The target is an AraC-type arabinose-binding/dimerisation domain-containing protein from Actinomycetes: MWKLTMGEAQLNAEYGIHIGRWSQYAGLHTLPFDAMWCRVPANSFTTPDRHPEFELAVVVGGDAKFTVDGDVVAAPAGTAMLLTPGEEHVIHAGTEPVSILSIYWLPEESPAAPDTSDRGEPLR

The starting design is a 66-residue minibinder: PNVEVRISKKGDIITFVFMLSENGIEYRRELNYDLSLSARTGEGRRKWREFLAGIAAVFAEFAALQ

Here is the predicted structure of the unmutated complex.
């Protein structure tokens, strides 16, 4: 049994924000994906990032804006943003902090990696 | 927001319990995933997408409760 909260997570400064990777929890490495808690402070944003993993970024609290390959998308609390491999992204908080749960996985190591894609590999 | 994730494993089945505390009320949603599913099969891909969609739906519901 693992019990995970952002408030109890050890957060480290990465990408200009605070990140608590689930790899800090013993035994979770057996899952077919990685995950992290992300806290974007008020009036802050991440450094630009791109990576080979798919990432599902779920906005848990606050109102976020995502810049994805130059396109700005509003992402209020409850929004899930699927980031596909190689897309450059920046996550912005407004006047209130944003809390995010991100789940990410490599296409070849995903339990559900698609062999075809209707939208260019939405889950890879 | 005060969201907790509890994860348990029994055999190949993992269970995620998402809990929100709001205004003294605890809300609870549960999702399961079968780790034996292969990403090289259509069923494995569909079940992974269903699991991800389930997580998105939980947080959409939690946002509506705030």
């Amino acid at each position: 049994m693992w019990k995970l909260t952002m408030g109890e997570a050890q957060l480290n400064a990465e990408y200009g924000i605070h990140i608590g990777r689930w790899s800090q929890y013993a035994g979770l490495h057996t899952l077919p994906f990685d995950a992290m808690w992300c806290r974007v402070p008020a009036n802050s944003f991440t450094t630009p990032d791109r990576h080979p993993e798919f990432e599902l970024a779920v906005v848990v609290g606050g109102d976020a804006k995502f810049t994805v390959d130059g396109d700005v998308v509003a992402a209020p609390a409850g929004t899930a943003m699927l980031l596909t491999p190689g897309e450059e992204h920046v996550i912005h908080a407004g006047t209130e902090p944003v809390s995010i749960l991100s789940i990410y996985w490599l296409p070849e190591e995903s339990p559900a990696a698609p062999d075809t894609s209707d939208r260019g590999e939405p889950l890879r | 927001p005060n969201v907790e994730v509890r994860i348990s494993k029994k055999g190949d089945i993992i269970t995620f319990v998402f809990m929100l505390s709001e205004n003294g009320i605890e809300y609870r949603r549960e999702l399961n995933y079968d780790l034996s599913l292969s990403a090289r099969t259509g069923e494995g891909r569909r079940k992974w997408r269903e699991f991800l969609a389930g997580i998105a739906a939980v947080f959409a519901e939690f946002a509506a409760l705030q």

The site is largely hydrophobic. The binder's first strand pairs with the target strand running from Trp2 to Thr5, with side chains reaching target Trp22 and Trp37. Its helix lies across target Phe33, Leu56, Val58, Val60, Leu101, Ile103 and Trp105. All structures and effects described here are unverified predictions from a model, not measurements.

## Mutant 1: V5I

Q: Would V5I likely compromise the binder's hold on the target?

A: Unlikely; the hold is predicted to tighten. In the binder's first strand, valine and isoleucine both make a backbone hydrogen bond to target Leu4 and rest against Trp22 and Trp37. The extra carbon may fit this aromatic patch better. This mutant becomes the parent sequence, the baseline for further mutations.

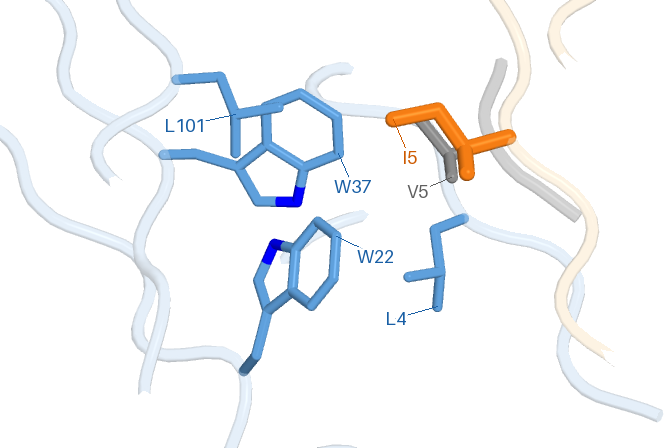
V5I, with the old side chain in gray, the new one in orange, and target Leu4, Trp22, Trp37 and Leu101 in blue. Throughout, dashed lines are the polar contacts of just the one model drawn; a bond that most other predictions lack is treated as absent in the text.

## Mutant 2: P1F+L52V+A63R

Q: Would P1F+L52V+A63R be considered an affinity-maturing change?

A: No, it sharply erodes predicted affinity. Binder Phe1 and Arg63 find new contacts around target Gly78, but the shorter Val52 loses target Leu56, and binder Phe59 loses target Leu101. Poorer helix packing may outweigh the gains, though no mutation is isolated. The parent sequence stays.

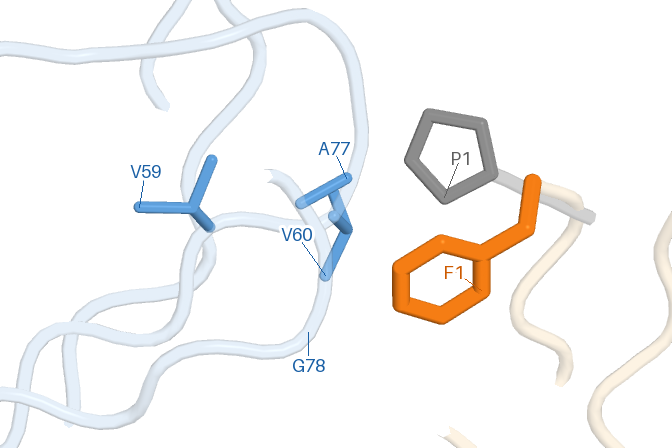
P1F near target Val60, Ala77 and Gly78, with the old binder laid onto the new pose.

## Mutant 3: M19Y

Q: Does M19Y make the binder–target association less stable?

A: No, modelled stability is about the same. Neither methionine nor tyrosine at this spot in the binder's second strand keeps in touch with the target, which probably explains the indifference. Met19 is retained.

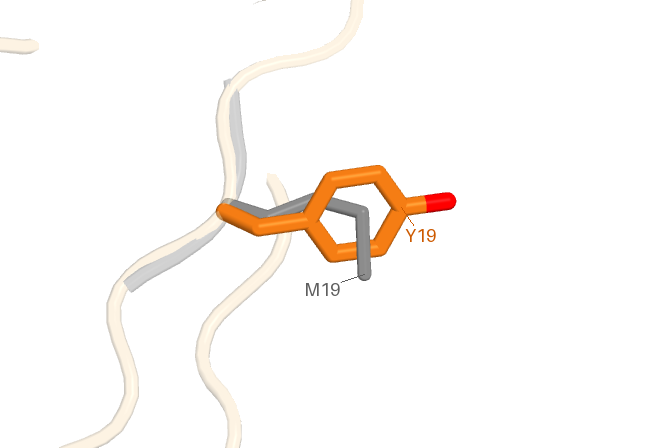
M19Y, with no target residue close enough to draw.

## Mutant 4: P1Y+R6F+R45Y

Q: Does P1Y+R6F+R45Y leave binding intact?

A: No, it severely impairs predicted binding. The binder's terminal Pro1 sits against target Val60, Gly61 and Ser99, whereas tyrosine only grazes Val60. Binder Phe6 adds target Lys3, and Tyr45 gives up a faint contact with target Glu108. Losing the proline's compact fit is one plausible cause, and the set is dropped.

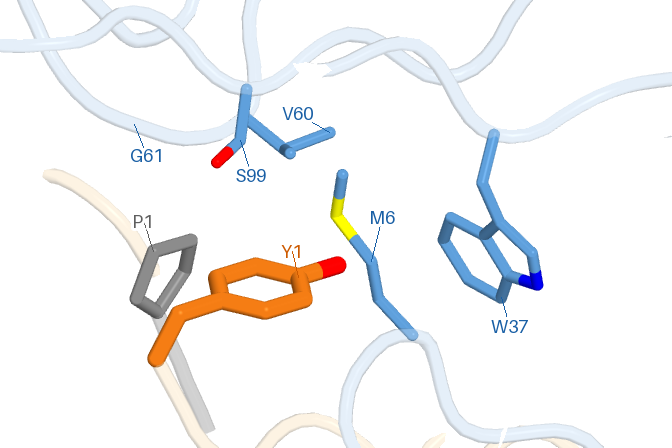
P1Y near target Val60, Gly61 and Ser99.

## Mutant 5: R40K

Q: Would R40K likely compromise the binder's hold?

A: Unlikely; the predicted hold stays about the same. Arg40, in a binder loop, merely brushes target Glu108, so little seems lost when lysine keeps the charge without a lasting contact. The parent sequence is unchanged.

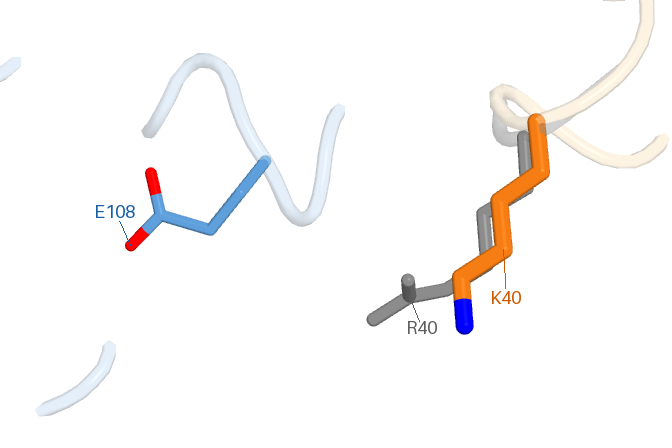
R40K beside target Glu108.

## Mutant 6: F59I

Q: Would F59I count as affinity maturation?

A: No, computed affinity falls steeply. From the binder's helix, Phe59 spans target Val58, Val60 and Leu101. Isoleucine keeps the valines but misses Leu101, and binder Pro1 and Ile7 also shed contacts. Hydrophobicity alone seems insufficient here without the ring's reach, and Phe59 stays.

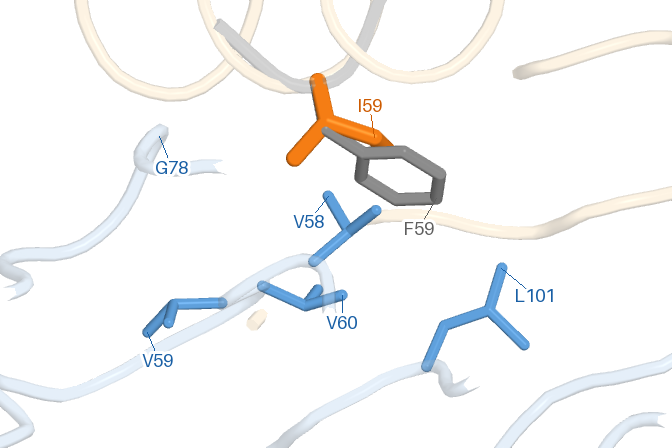
F59I against target Val58, Val60 and Leu101.

## Mutant 7: E4S+I7Q+A63L

Q: Does E4S+I7Q+A63L make the association less stable?

A: Yes, far less stable in the model. Binder Ile7 nestles among target Trp2, Leu4, Trp22 and Leu28. Glutamine preserves the backbone bond to Trp2 but packs only against Leu28, suggesting that a polar amide suits this cluster poorly. Binder Ser4 also loosens contact with target Lys3 and Thr5, so blame may be shared; Leu63 still meets target Ala77. None is kept.

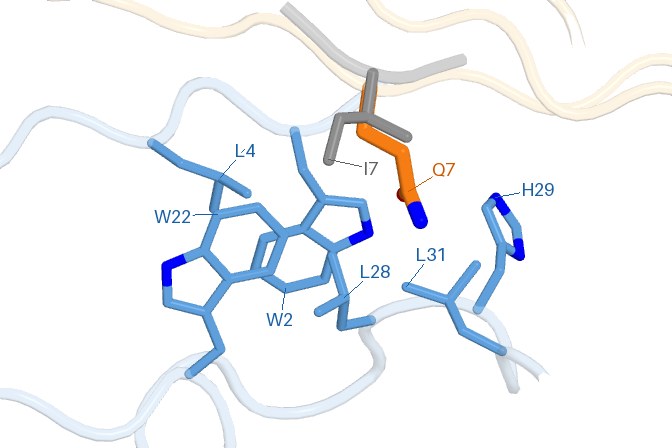
I7Q among target Trp2, Leu4, Trp22 and Leu28.

## Mutant 8: I5L

Q: Does I5L leave binding intact?

A: No, it is predicted to impair binding. Binder Leu5 preserves the strand pairing and the contact with target Trp22, but trades Trp37 for packing against Leu4. Binder Phe16 also loses target Phe33. Since leucine and isoleucine are isomers, shape is the likely difference. Ile5 remains.

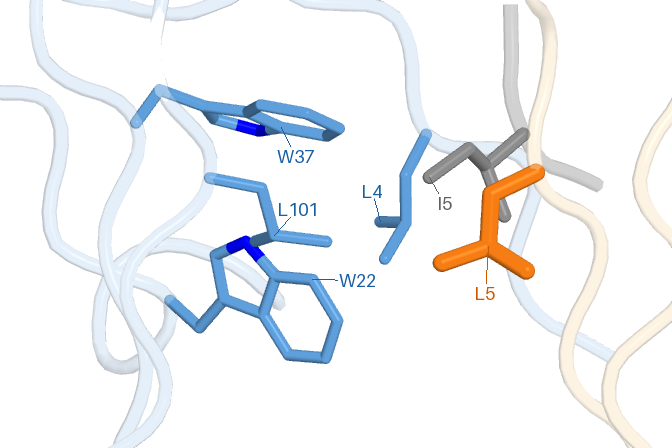
I5L beside target Leu4, Trp22 and Trp37.

## Mutant 9: A39R

Q: Would A39R likely compromise the hold on the target?

A: Unlikely; the hold is expected to tighten. Ala39, in a binder loop, scarcely reaches target Glu108. Arginine forms a salt bridge with it and a hydrogen bond to the backbone of target Pro32. Its length and positive charge appear to suit this polar edge, and A39R joins the parent sequence.

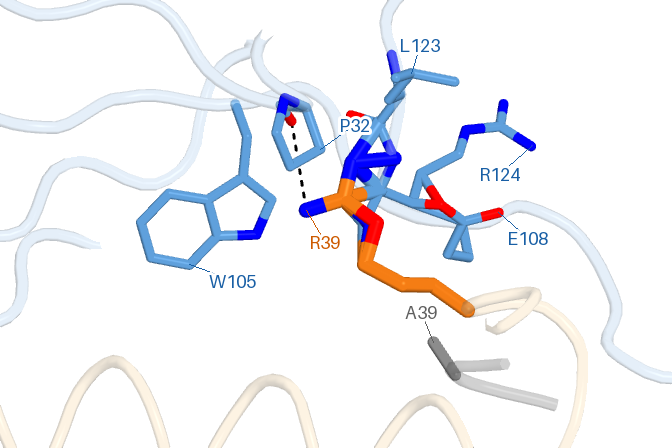
A39R near target Pro32, Trp105 and Glu108.

## Mutant 10: S8E+W48Y+A63E

Q: Would S8E+W48Y+A63E be considered affinity-maturing?

A: No, predicted affinity stays flat. In the binder's helix, Tyr48 keeps target Trp105 and exchanges Phe33 for Pro32, whose backbone it hydrogen-bonds. Binder Phe51 and Leu52 take up target Phe33, though Leu52 leaves Leu56. Binder Glu8 still meets target Met1, and Glu63 adds target Gly78. These exchanges may cancel, and the set is not adopted.

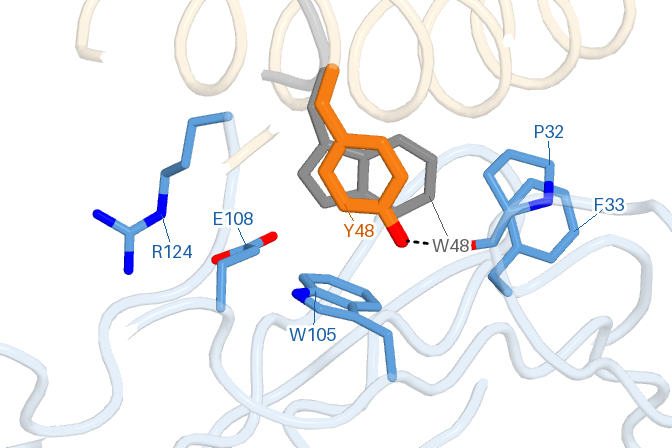
W48Y near target Pro32, Phe33 and Trp105.

## Mutant 11: R39N+I55K+A63I

Q: Does R39N+I55K+A63I destabilize the association?

A: Yes, predicted stability drops greatly. The model cannot place this mutant reliably, so its contacts are unknown. In the parent sequence, Arg39 pairs with target Glu108, Ile55 covers target Ile103, and Ala63 meets target Ala77. Burying a lysine and removing the salt bridge could both be costly. The mutant is discarded.

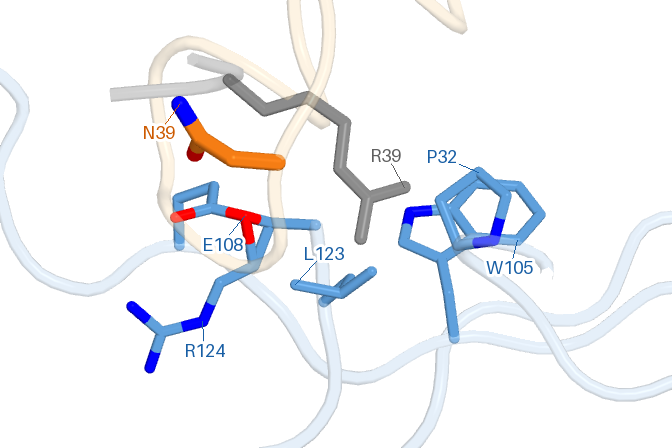
R39N near target Pro32 and Glu108, with the mutant laid onto the earlier design's pose.

## Mutant 12: R39Y

Q: Does R39Y leave binding intact?

A: No, modelled binding weakens. Binder Tyr39 leans on target Trp105 and Glu108, but lacks the salt bridge and the hydrogen bond to target Pro32. Binder Phe16 and Tyr33 also lose contacts. Ring packing apparently fails to compensate, so Arg39 stays.

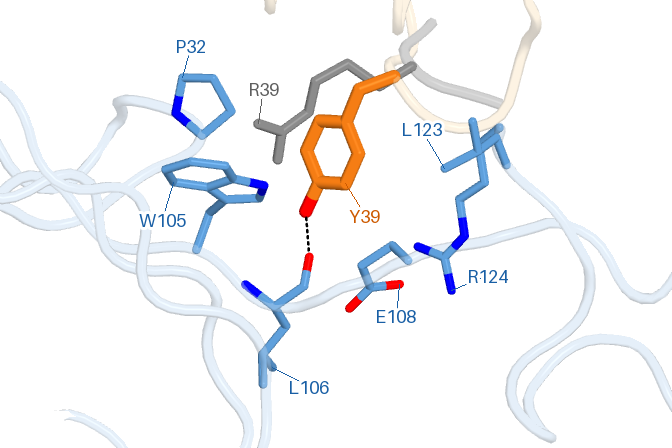
R39Y near target Pro32, Trp105 and Glu108.

## Mutant 13: I5M

Q: Would I5M likely compromise the binder's hold?

A: Yes, the hold is predicted to loosen. Binder Met5 keeps the backbone bond to target Leu4 and touches both Trp22 and Trp37, while Ile5 in this model of the parent sequence packs only against Trp22. The contacts do not explain the loss. Ile5 is retained.

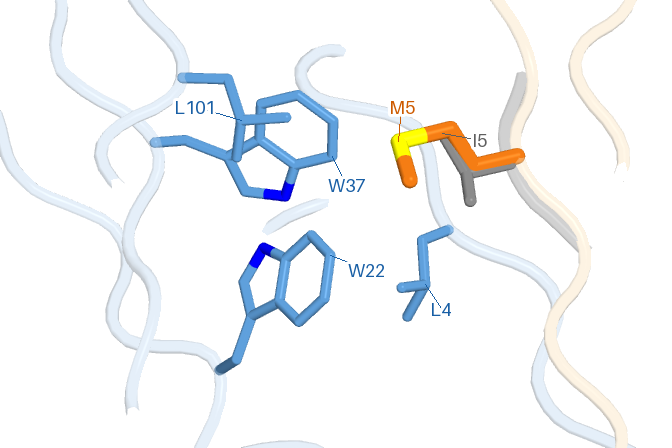
I5M beside target Leu4, Trp22 and Trp37.

## Mutant 14: I14L+W48F+F51L

Q: Would I14L+W48F+F51L be considered an affinity-maturing change?

A: Yes, it matures predicted affinity. In the binder's helix, Phe48 keeps target Phe33 and Trp105 and adds Pro32, while Leu51 settles against target Phe33, which Phe51 only skims. Leu14, in the second strand, maintains contact with target Leu31.

Further away, binder Val3 gains a backbone hydrogen bond to target Met6 and packing against Met6 and Trp37, although binder Ile7 and Phe16 leave target Trp22. Smaller helix side chains may let the binder seat better, but no single mutation can take the credit. All three enter the parent sequence.

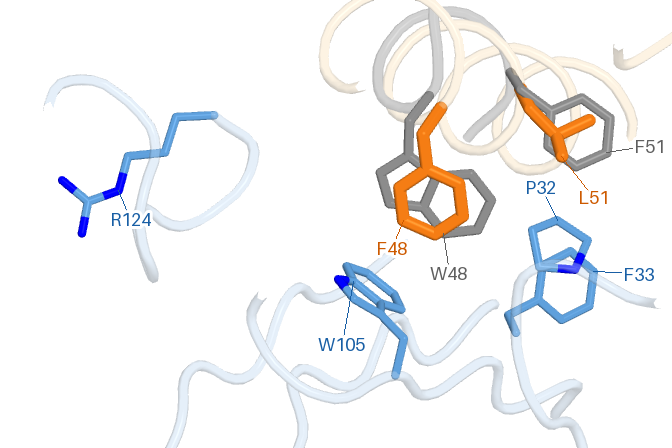
W48F+F51L near target Pro32, Phe33 and Trp105.

## Mutant 15: V3L+I5A+R39A

Q: Does V3L+I5A+R39A make the association less stable?

A: Yes, the computed association is much less stable. The binder shifts: its Leu3 loses the backbone bond to target Met6, Ala5 loses target Leu4 and Trp22, and Ala39 cannot pair with target Glu108. Disrupting strand and loop together probably explains the size of the loss. The parent sequence stands.

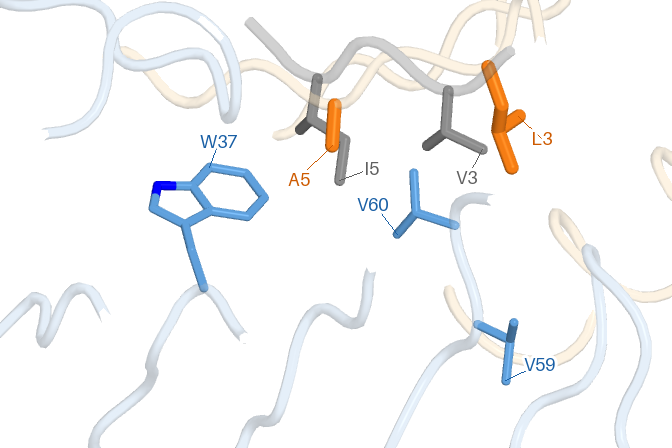
V3L+I5A near target Trp37, Val59 and Val60, with the old binder laid onto the new pose.

## Mutant 16: A60G

Q: Does A60G leave binding intact?

A: Yes, predicted binding is essentially untouched. With either residue, this binder helix position has only glancing contact with target Gly78, so the methyl group seems to contribute little. The mutation is not carried forward.

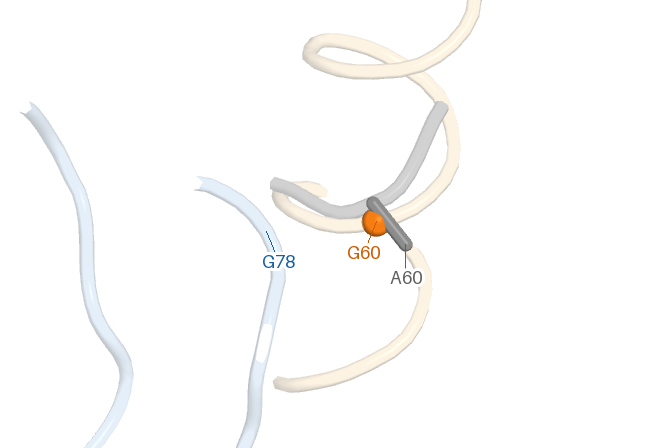
A60G beside target Gly78.

## Mutant 17: I5L+K9A+R49K

Q: Would I5L+K9A+R49K likely compromise the hold?

A: Unlikely; the modelled hold is about the same. Binder Leu5 again loses target Trp37, Ala9 gives up a marginal contact with target Thr30, and binder position 49 remains off the interface. Binder Leu35 picks up Thr30, but the contacts do not clearly explain why I5L is tolerated in this setting. The parent sequence is kept.

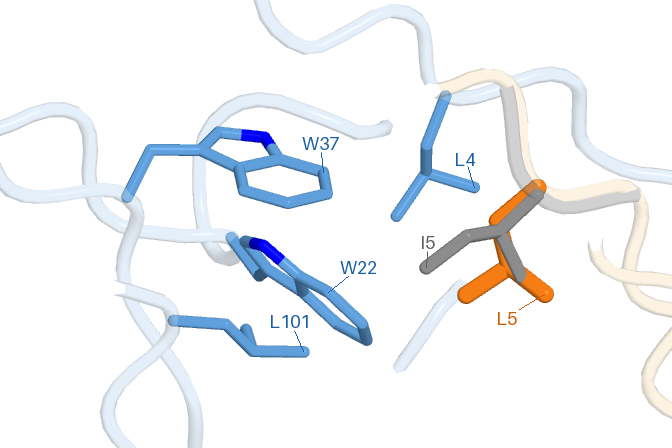
I5L among target Leu4, Trp22, Trp37 and Leu101.

## Mutant 18: E4I+R6F+R39V

Q: Would E4I+R6F+R39V count as affinity maturation?

A: No, expected affinity stays level. Binder Glu4 and Arg39 surrender their salt bridges to target Lys3 and Glu108, respectively. In exchange, binder Ile4 lies against target Lys3 and Thr5, and position 6 moves from target Met1 to Lys3. Nonpolar packing along the strand may offset the lost charge pairs. None is adopted.

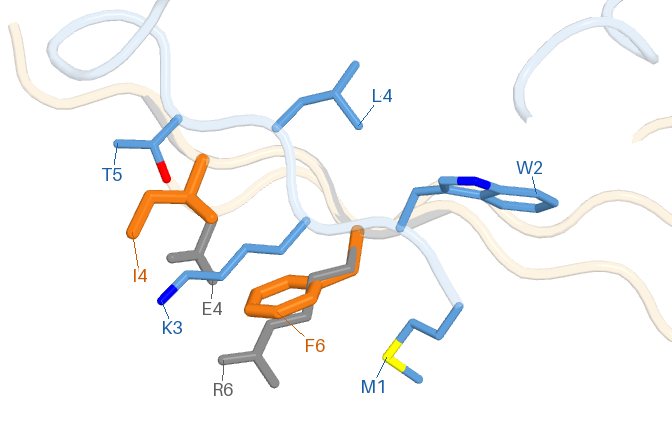
E4I+R6F along target Met1, Lys3 and Thr5.

## Mutant 19: P1M+L51I+F62P

Q: Does P1M+L51I+F62P make the association less stable?

A: Yes, it is predicted to become far less stable. Binder Met1 hardly reaches target Val60, Ile51 loses target Phe33, and Val3 separates from target Met6 and Trp37. Binder position 62 has no lasting target contact, but proline could distort the helix near Phe59. Any of these may contribute, and the set is dropped.

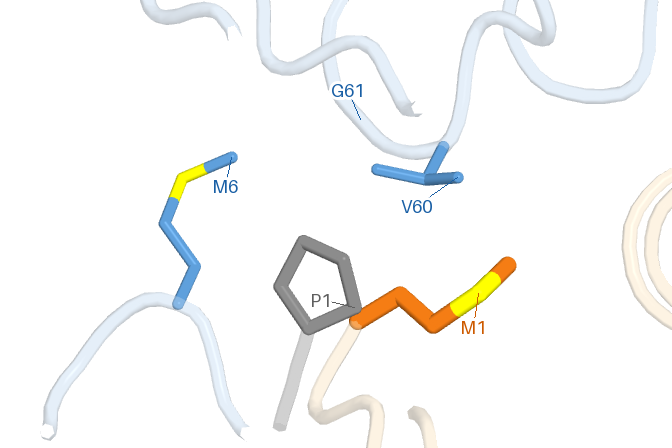
P1M near target Met6, Val60 and Gly61.

## What the target wants

The best design carries V5I+I14L+A39R+W48F+F51L and is predicted to bind far better than the start: PNVEIRISKKGDILTFVFMLSENGIEYRRELNYDLSLSRRTGEGRRKFRELLAGIAAVFAEFAALQ

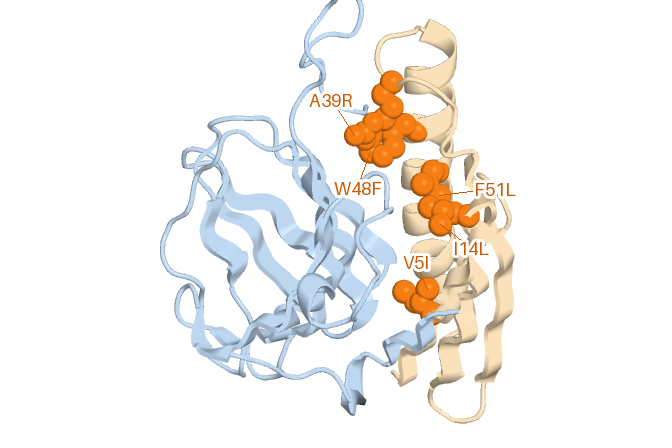
The whole final complex, with the target in pale blue, the binder in pale orange, and side chains that differ from the start as orange spheres.

The predictions favor a binder strand whose Val3, Ile5 and Ile7 pair with the backbone of target Met6, Leu4 and Trp2, while their beta-branched, hydrophobic side chains meet the target's tryptophans. Isoleucine fares best at binder position 5, with leucine tolerated in one combination. Binder Pro1 fits against target Val60 and Gly61, and every mutant replacing it fares badly, though always alongside other mutations.

On the binder's helix, they favor a hydrophobic face: Phe48 and Leu51 around target Phe33, Leu52 against target Leu56 and Trp105, Ile55 over target Ile103, and Phe59 reaching target Leu101. At binder loop position 39, they favor arginine for target Glu108 and the Pro32 backbone, although valine is tolerated together with E4I+R6F. The substitutions tried at binder positions 19, 40 and 60 matter little.

The predictions argue against trading the ring of binder Phe59 for isoleucine, or placing methionine at 5 or tyrosine at 39. More tentatively, since the evidence comes from combined mutations, they disfavor polar side chains at 7 and 55, smaller ones at 52, alanine at 5, and proline within the helix.